# Shaping a minibinder against Cas2

The site on this target, the bacterial CRISPR-associated endoribonuclease Cas2, poses a problem of mixed chemistry. Its strands present hydrophobic and aromatic side chains among polar and charged ones, and a helical binder must cover the former while accommodating the latter.

Target sequence: MGNYRKYLVVYDVSDDRERHRVSKTLEGYGFRIQKSAFECSLTRSGKERIIERLKALEIETGFVNIYQVHANARVISIGLVPEHDPDGDHAYVV

Starting binder: GLTPEEEEERRKALHALELLAEVYKSVTDPNHKKALKRLMDRIMRDLPPPVREDVEREFREEFFSSS

In silico complex, binder last:
């Protein structure tokens, strides 16, 4: 419970209302480093709680990805996960 | 040089880029690498020109010199 790890939380949500809710949720756990990115220092239970809260938002117009910094980056994706080409904004899996 | 506001933007940008680059290097999924790269590119594009030039040189030396 006392071990903190650093996470980068990135989101791409097109609906303004949904995006605002994601932003407000993340402000409770970390601080913004860019328009669509937060840096969070979280315990295991803190990580589980933020995931639970983001899932409860039921985002339909994008996704939220959580990357652990300084580790093999495990990705936790919430919302619509695109299966798209990584060459820009195209949405297909490679 | 830079105004106090531009110095703060420089500091924030370098911190964000350093963190994104670290995650970029550790992620293996091409889709995630692309998304992270796109975010780094957006940060660079949004900087005021004098700040962008300074950050771009410093960040390129640290991140892209051996890619």
């Amino acid at each position: 419970m006392g071990n903190y790890r650093k996470y980068l939380v990135v989101y791409d949500v097109s609906d303004d209302r949904e995006r605002h809710r994601v932003s407000k949720t993340l402000e409770g756990y970390g601080f913004r480093i860019q328009k669509s990115a937060f840096e969070c220092s979280l315990t295991r239970s803190g990580k589980e709680r933020i995931i639970e809260r983001l899932k409860a938002l039921e985002i339909e117009t994008g996704f939220v990805n959580i990357y652990q910094v300084h580790a093999n980056a495990r990705v936790i994706s919430i919302g619509l996960v695109p299966e798209h080409d990584p060459d820009g904004d195209h949405a297909y899996v490679v | 040089g830079l105004t106090p506001e531009e110095e703060e933007e420089r500091r924030k940008a370098l911190h964000a880029l350093e963190l994104l680059a670290e995650v970029y290097k550790s992620v293996t999924d091409p889709n995630h690498k692309k998304a992270l790269k796109r975010l780094m590119d957006r940060i660079m594009r949004d900087l005021p020109p004098p700040v962008r030039e300074d950050v771009e040189r410093e960040f390129r030396e640290e991140f892209f010199s051996s890619s």

The 67-residue binder lays its first helix across target L8, I33, E39 and V69, and its second across V10, Q34 and Y67. All structures and binding effects here are computed, not measured. Each candidate applies its swaps to the best design so far, called the reference.

## R38→Y + L39→A + I43→A

Binder L39 rests on target V10 and Q34, I43 also meets Q34, and R38 has no stable partner. The candidate is predicted to bind on par with the reference. The pose moves, V10 loses its contact with position 39, and both alanines reach Q34, which may compensate.

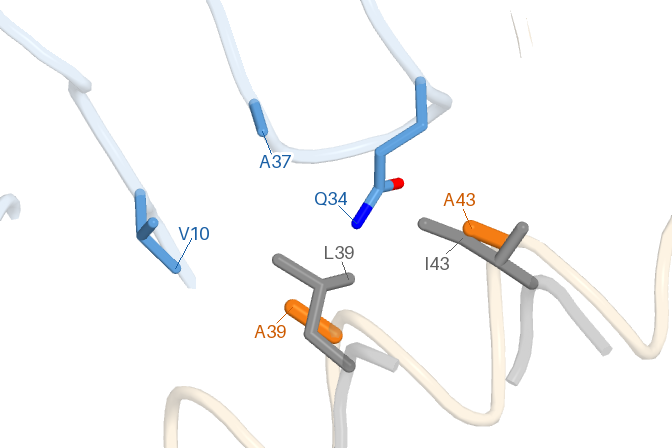
L39→A and I43→A beside target V10, Q34 and A37, with old side chains gray, new ones orange and target residues blue. Throughout, dashed lines are the polar contacts of just the one model drawn; the description keeps to bonds found in a majority of the models.

## H32→L + K34→R + D54→S

Binder H32 hydrogen-bonds to target Y67 and lies against Y67 and V75, while K34 and D54 make no lasting contact. With these swaps, predicted binding is greatly reduced. No reliable pose emerges. Leucine's inability to make that hydrogen bond is a plausible cause, though untested alone.

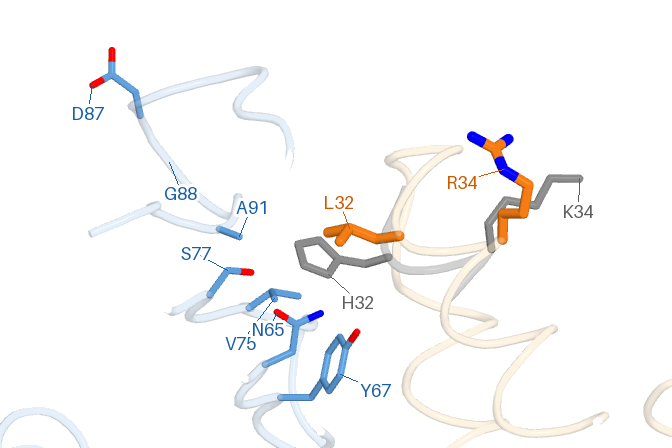
H32→L and K34→R near target N65, Y67 and V75.

## N31→S

Binder N31 only grazes target Y92, V93 and V94. The computed binding call is essentially no change. The pose shifts and serine finds no partner, suggesting that those contacts contribute little.

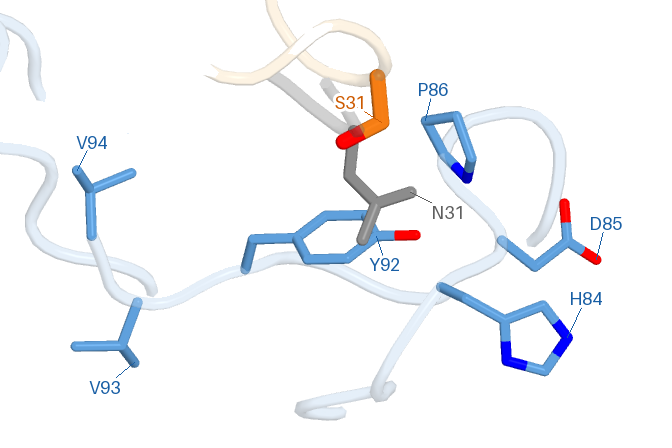
N31→S near target Y92, V93 and V94.

## V27→K + P30→E + K34→Q

Binder V27 sits against target Y67, while P30 and K34 have no regular partners. The model makes this candidate looser than the reference. K27 reaches target Y67 and V75, but in the shifted pose binder L19 leaves target V69 and binder V23 leaves target L8. That lost hydrophobic cover may be the cost.

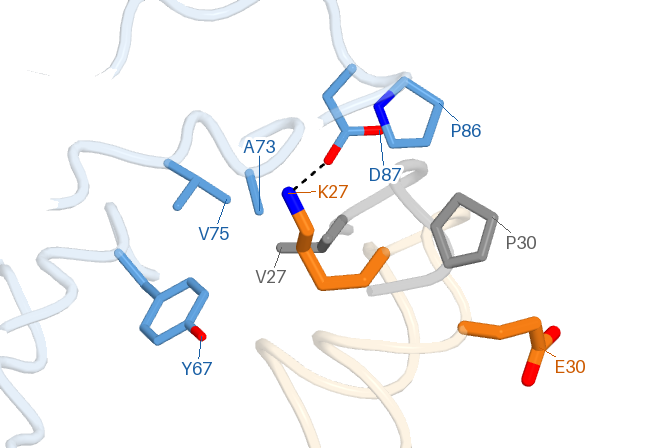
V27→K and P30→E near target Y67, A73 and V75.

## K34→Y

Binder K34 has no consistent hold on the target. With tyrosine there, binding is expected to be reduced. The ring gains no contact, and the pose moves so that binder V23 loses target V69, pointing to an indirect effect.

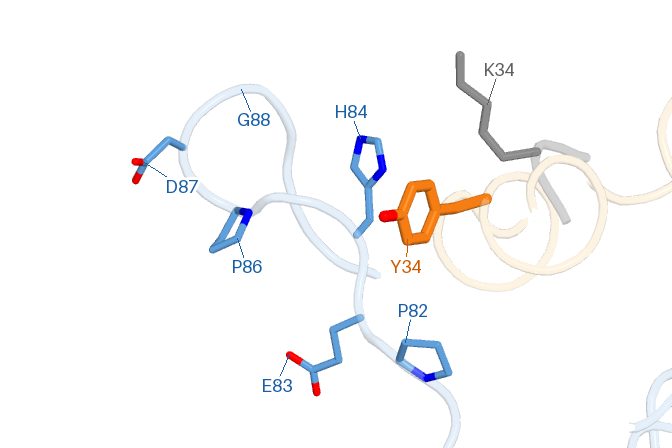
K34→Y near target P82, E83 and H84.

## N31→I + H32→F + K34→W

Binder N31 brushes the target's tail, H32 bonds to target Y67 and touches V75, and K34 is unengaged. The predicted call is a loss. Yet I31 and W34 reach target P82, and F32 contacts N65, Y67, V75 and S77, with a backbone hydrogen bond to Y67. These broader contacts do not explain the result.

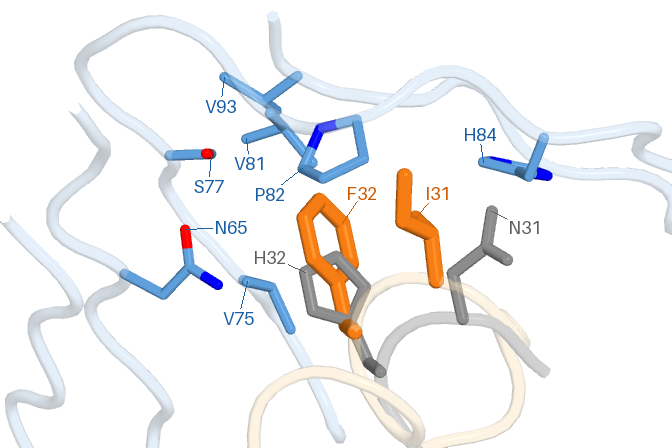
H32→F and N31→I near target N65, V75, S77 and P82.

## R42→K

Binder R42 skims target Q34 and S36. The model puts this candidate about level with the reference. In a shifted pose, lysine lies near the like charge of target K35, so exchanging one cation for another apparently solves nothing.

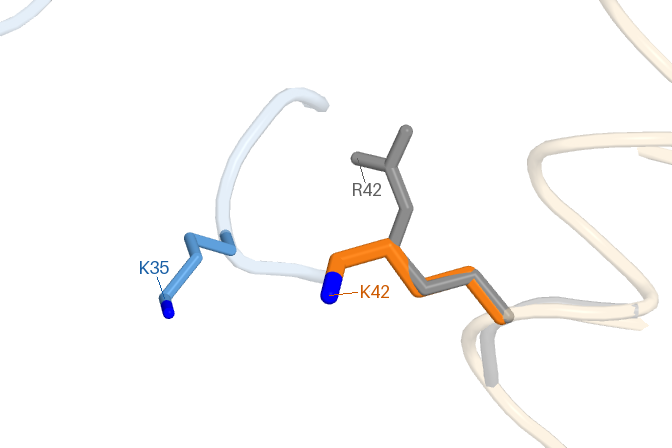
R42→K beside target K35, with the old binder overlaid on the new pose.

## E22→N + V23→W + H32→W

Binder E22 touches target V69 and hydrogen-bonds to H70, V23 covers L8, Y67 and V69, and H32 engages Y67 and V75. With all three swapped, modelled binding falls sharply. The pose is too uncertain to read. The tryptophans may be too bulky, but no swap can be singled out.

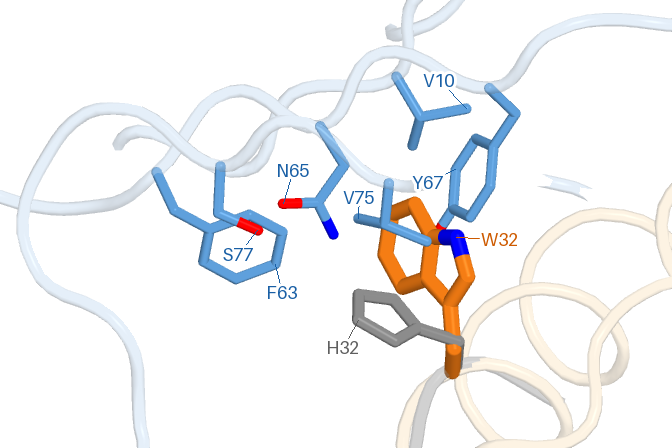
H32→W near target N65, Y67 and V75, with the candidate overlaid on the earlier pose.

## S26→L

Binder S26 lies just within reach of target A71 and A73. The computed call for leucine is a loss. The pose moves and the larger side chain finds no stable partner, so it may add hydrophobic bulk with nowhere to bury it.

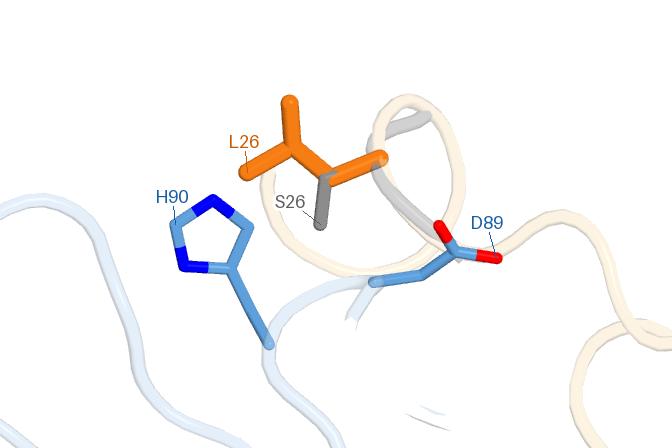
S26→L near target D89 and H90, with the old binder overlaid on the new pose.

## R42→E

Binder R42 makes only glancing contact with target Q34 and S36. The candidate is predicted to bind more tightly and becomes the reference. The pose adjusts and E42 hydrogen-bonds to target Q34. An acid may also suit the neighborhood of target K35 better in this design.

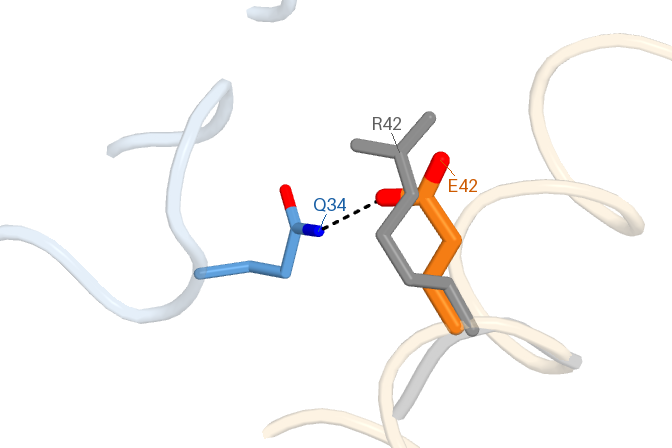
R42→E beside target Q34, with the old binder overlaid on the new pose.

## L20→F + A35→F + L39→F

Binder L20 contacts target L8, L39 contacts V10, and A35 has no steady partner. With these swaps, predicted binding is enhanced, and all three carry forward alongside E42.

F20 spans target L8, V10 and A37, F35 covers V10, D12, F63 and N65, and F39 stays on V10. Binder R38 now forms a salt bridge with target D12, as binder E42 does with target K35. The rings probably fill the space over the strands more completely, although the gain belongs to the set.

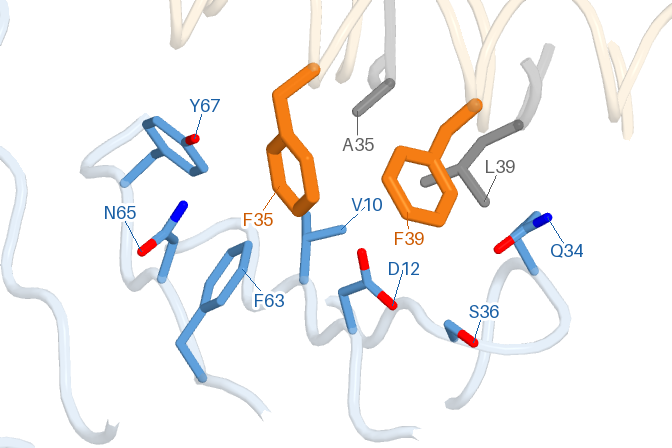
A35→F and L39→F over target V10, D12, F63 and N65.

## M44→L

Binder M44 has no persistent target contact. The modelled call is no appreciable change. Leucine also stays clear of the target, as suits a conservative swap outside the interface.

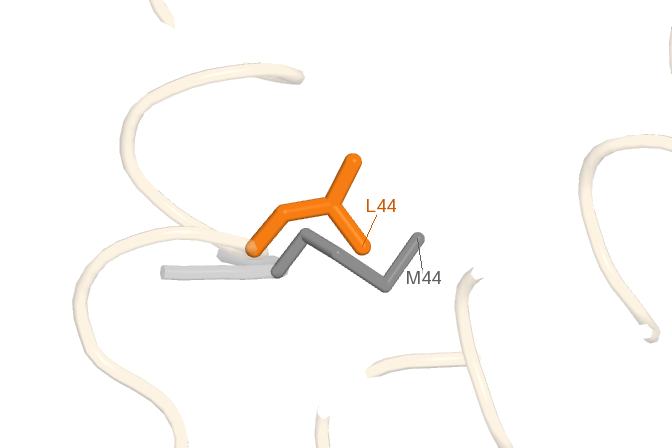
M44→L, with no target residue close enough to draw.

## V23→A + D29→S + H32→K

Binder V23 covers target L8, Y67 and V69, D29 grazes V93, and H32 engages Y67 and V75. The candidate is predicted to be far looser than the reference. In the shifted pose, A23 keeps only Y67, S29 has no partner, and K32 hardly reaches Y67. Lost packing and the missing histidine hydrogen bond could both contribute.

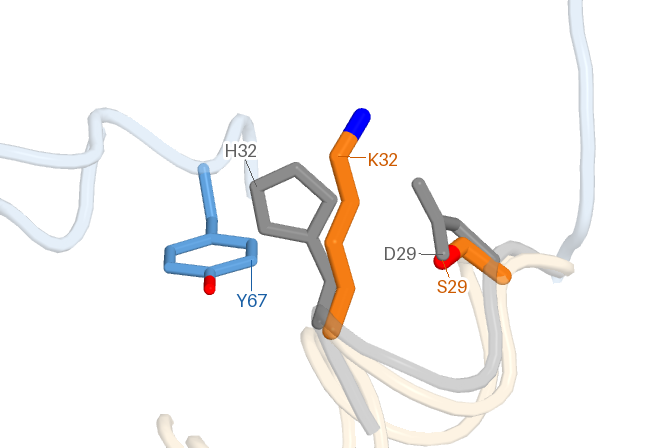
H32→K and D29→S near target Y67, with the old binder overlaid on the new pose.

## T28→S

Binder T28 sits in a loop without a regular target partner. With serine there, computed binding is roughly maintained. Serine likewise makes no contact, and binder L19 slips off target V69 at no evident cost.

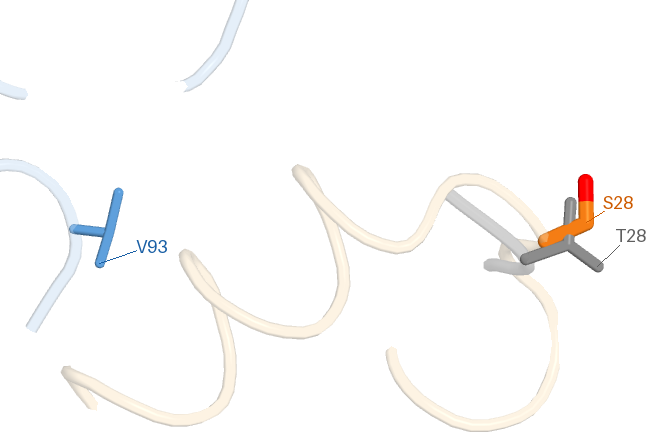
T28→S near target V93.

## L19→I + E42→F + D46→W

Binder L19 touches target E39 and V69. Binder E42 hydrogen-bonds to target Q34, and both E42 and D46 form salt bridges with target K35. The predicted call is a loss. I19 trades V69 for L8 and I33, F42 lies against K35, and W46 finds no partner. Large aromatics may suit this polar edge poorly, though the swap at 19 could share the blame.

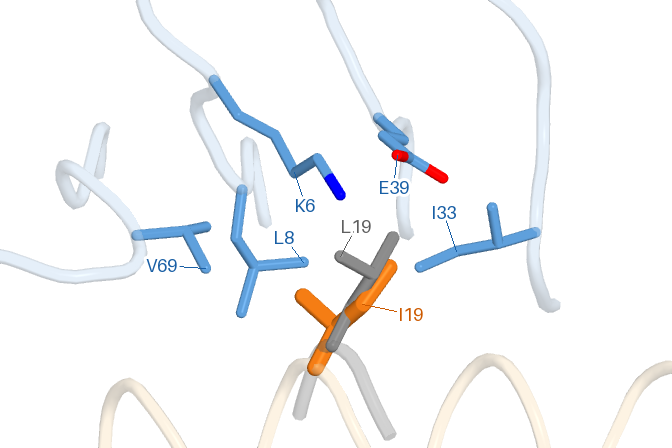
L19→I among target L8, I33, E39 and V69.

## H32→K

Binder H32 hydrogen-bonds to target Y67 and rests against it and V75. The model makes this candidate much looser than the reference. Lysine keeps V75 but loses Y67, and binder E42 loses its bond to target Q34. This lone swap suggests that histidine's compact polar ring supplies a fit that a flexible cation cannot.

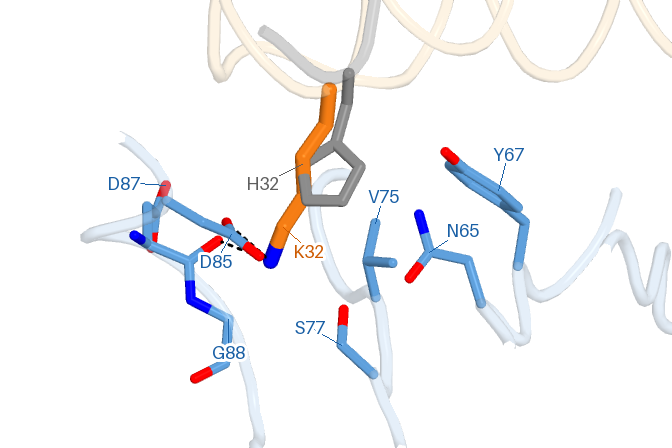
H32→K near target N65, Y67 and V75.

## E42→D

Binder E42 links to target Q34 and K35. With the shorter acid, binding is expected to be about maintained. D42 reaches neither, and binder D46 also loses target K35. These polar links appear dispensable here, perhaps because the phenylalanines now hold the helix.

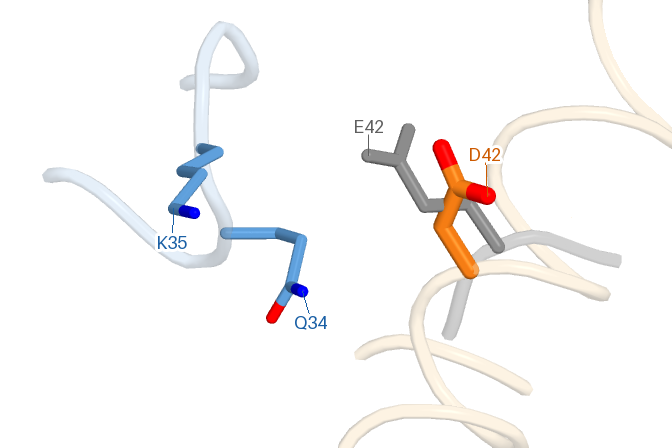
E42→D beside target Q34 and K35.

## F39→H + E42→K + D46→S

Binder F39 rests on target V10, E42 bonds to Q34, and E42 and D46 pair with K35. The computed call is little or no change. H39 keeps V10, while K42 and S46 have no stable partners. Preserved packing may matter more than these charge pairs.

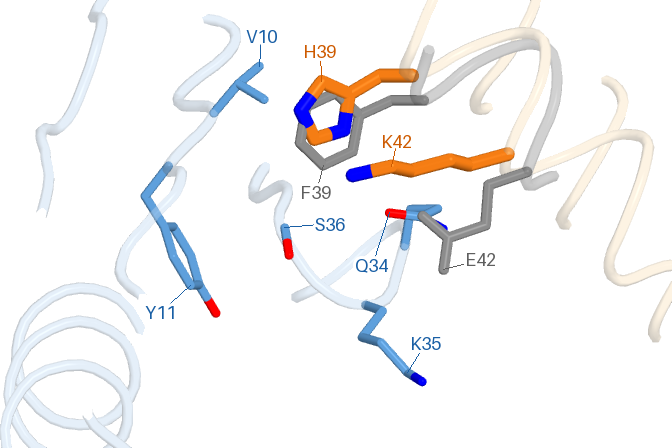
F39→H and E42→K near target V10, Q34 and K35.

## What the predictions favor

The best design carries L20→F + A35→F + L39→F + R42→E. It has a confidently modelled interface and is predicted to bind far better than the start.

Final binder: GLTPEEEEERRKALHALELFAEVYKSVTDPNHKKFLKRFMDEIMRDLPPPVREDVEREFREEFFSSS

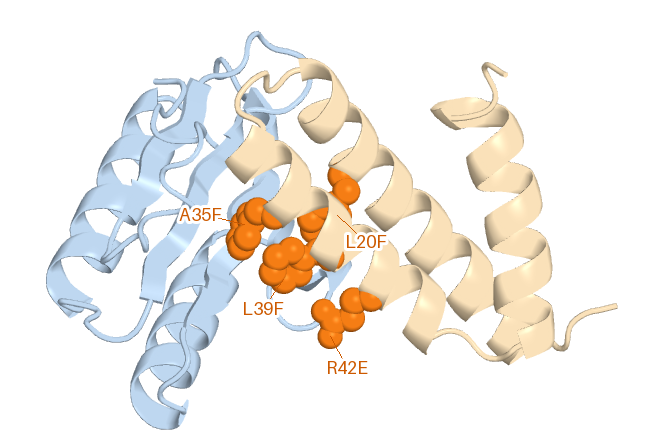
The final complex, with the target pale blue, the binder pale orange and changed side chains as orange spheres.

The predictions favor histidine at binder position 32, against target Y67 and V75. Every candidate replacing it fares worse, although only lysine is tested alone. They also favor broad hydrophobic cover: binder F20, F35 and F39 around target V10, and binder L19, V23, V27 and L36 along target L8, Y67 and V69. Position 39 appears flexible, accepting alanine or histidine alongside other swaps.

At the polar rim, binder H15 bonds to target E39, binder R38 pairs with target D12, and binder E42 and D46 pair with target K35. Glutamate at 42 helps when introduced, but neither of those two acids looks essential once the phenylalanines are present.

The predictions argue against tyrosine at binder 34 and leucine at binder 26, where added bulk finds no partner. They also counsel caution with combinations that disturb binder V23 or V27, or put large aromatics at both 42 and 46.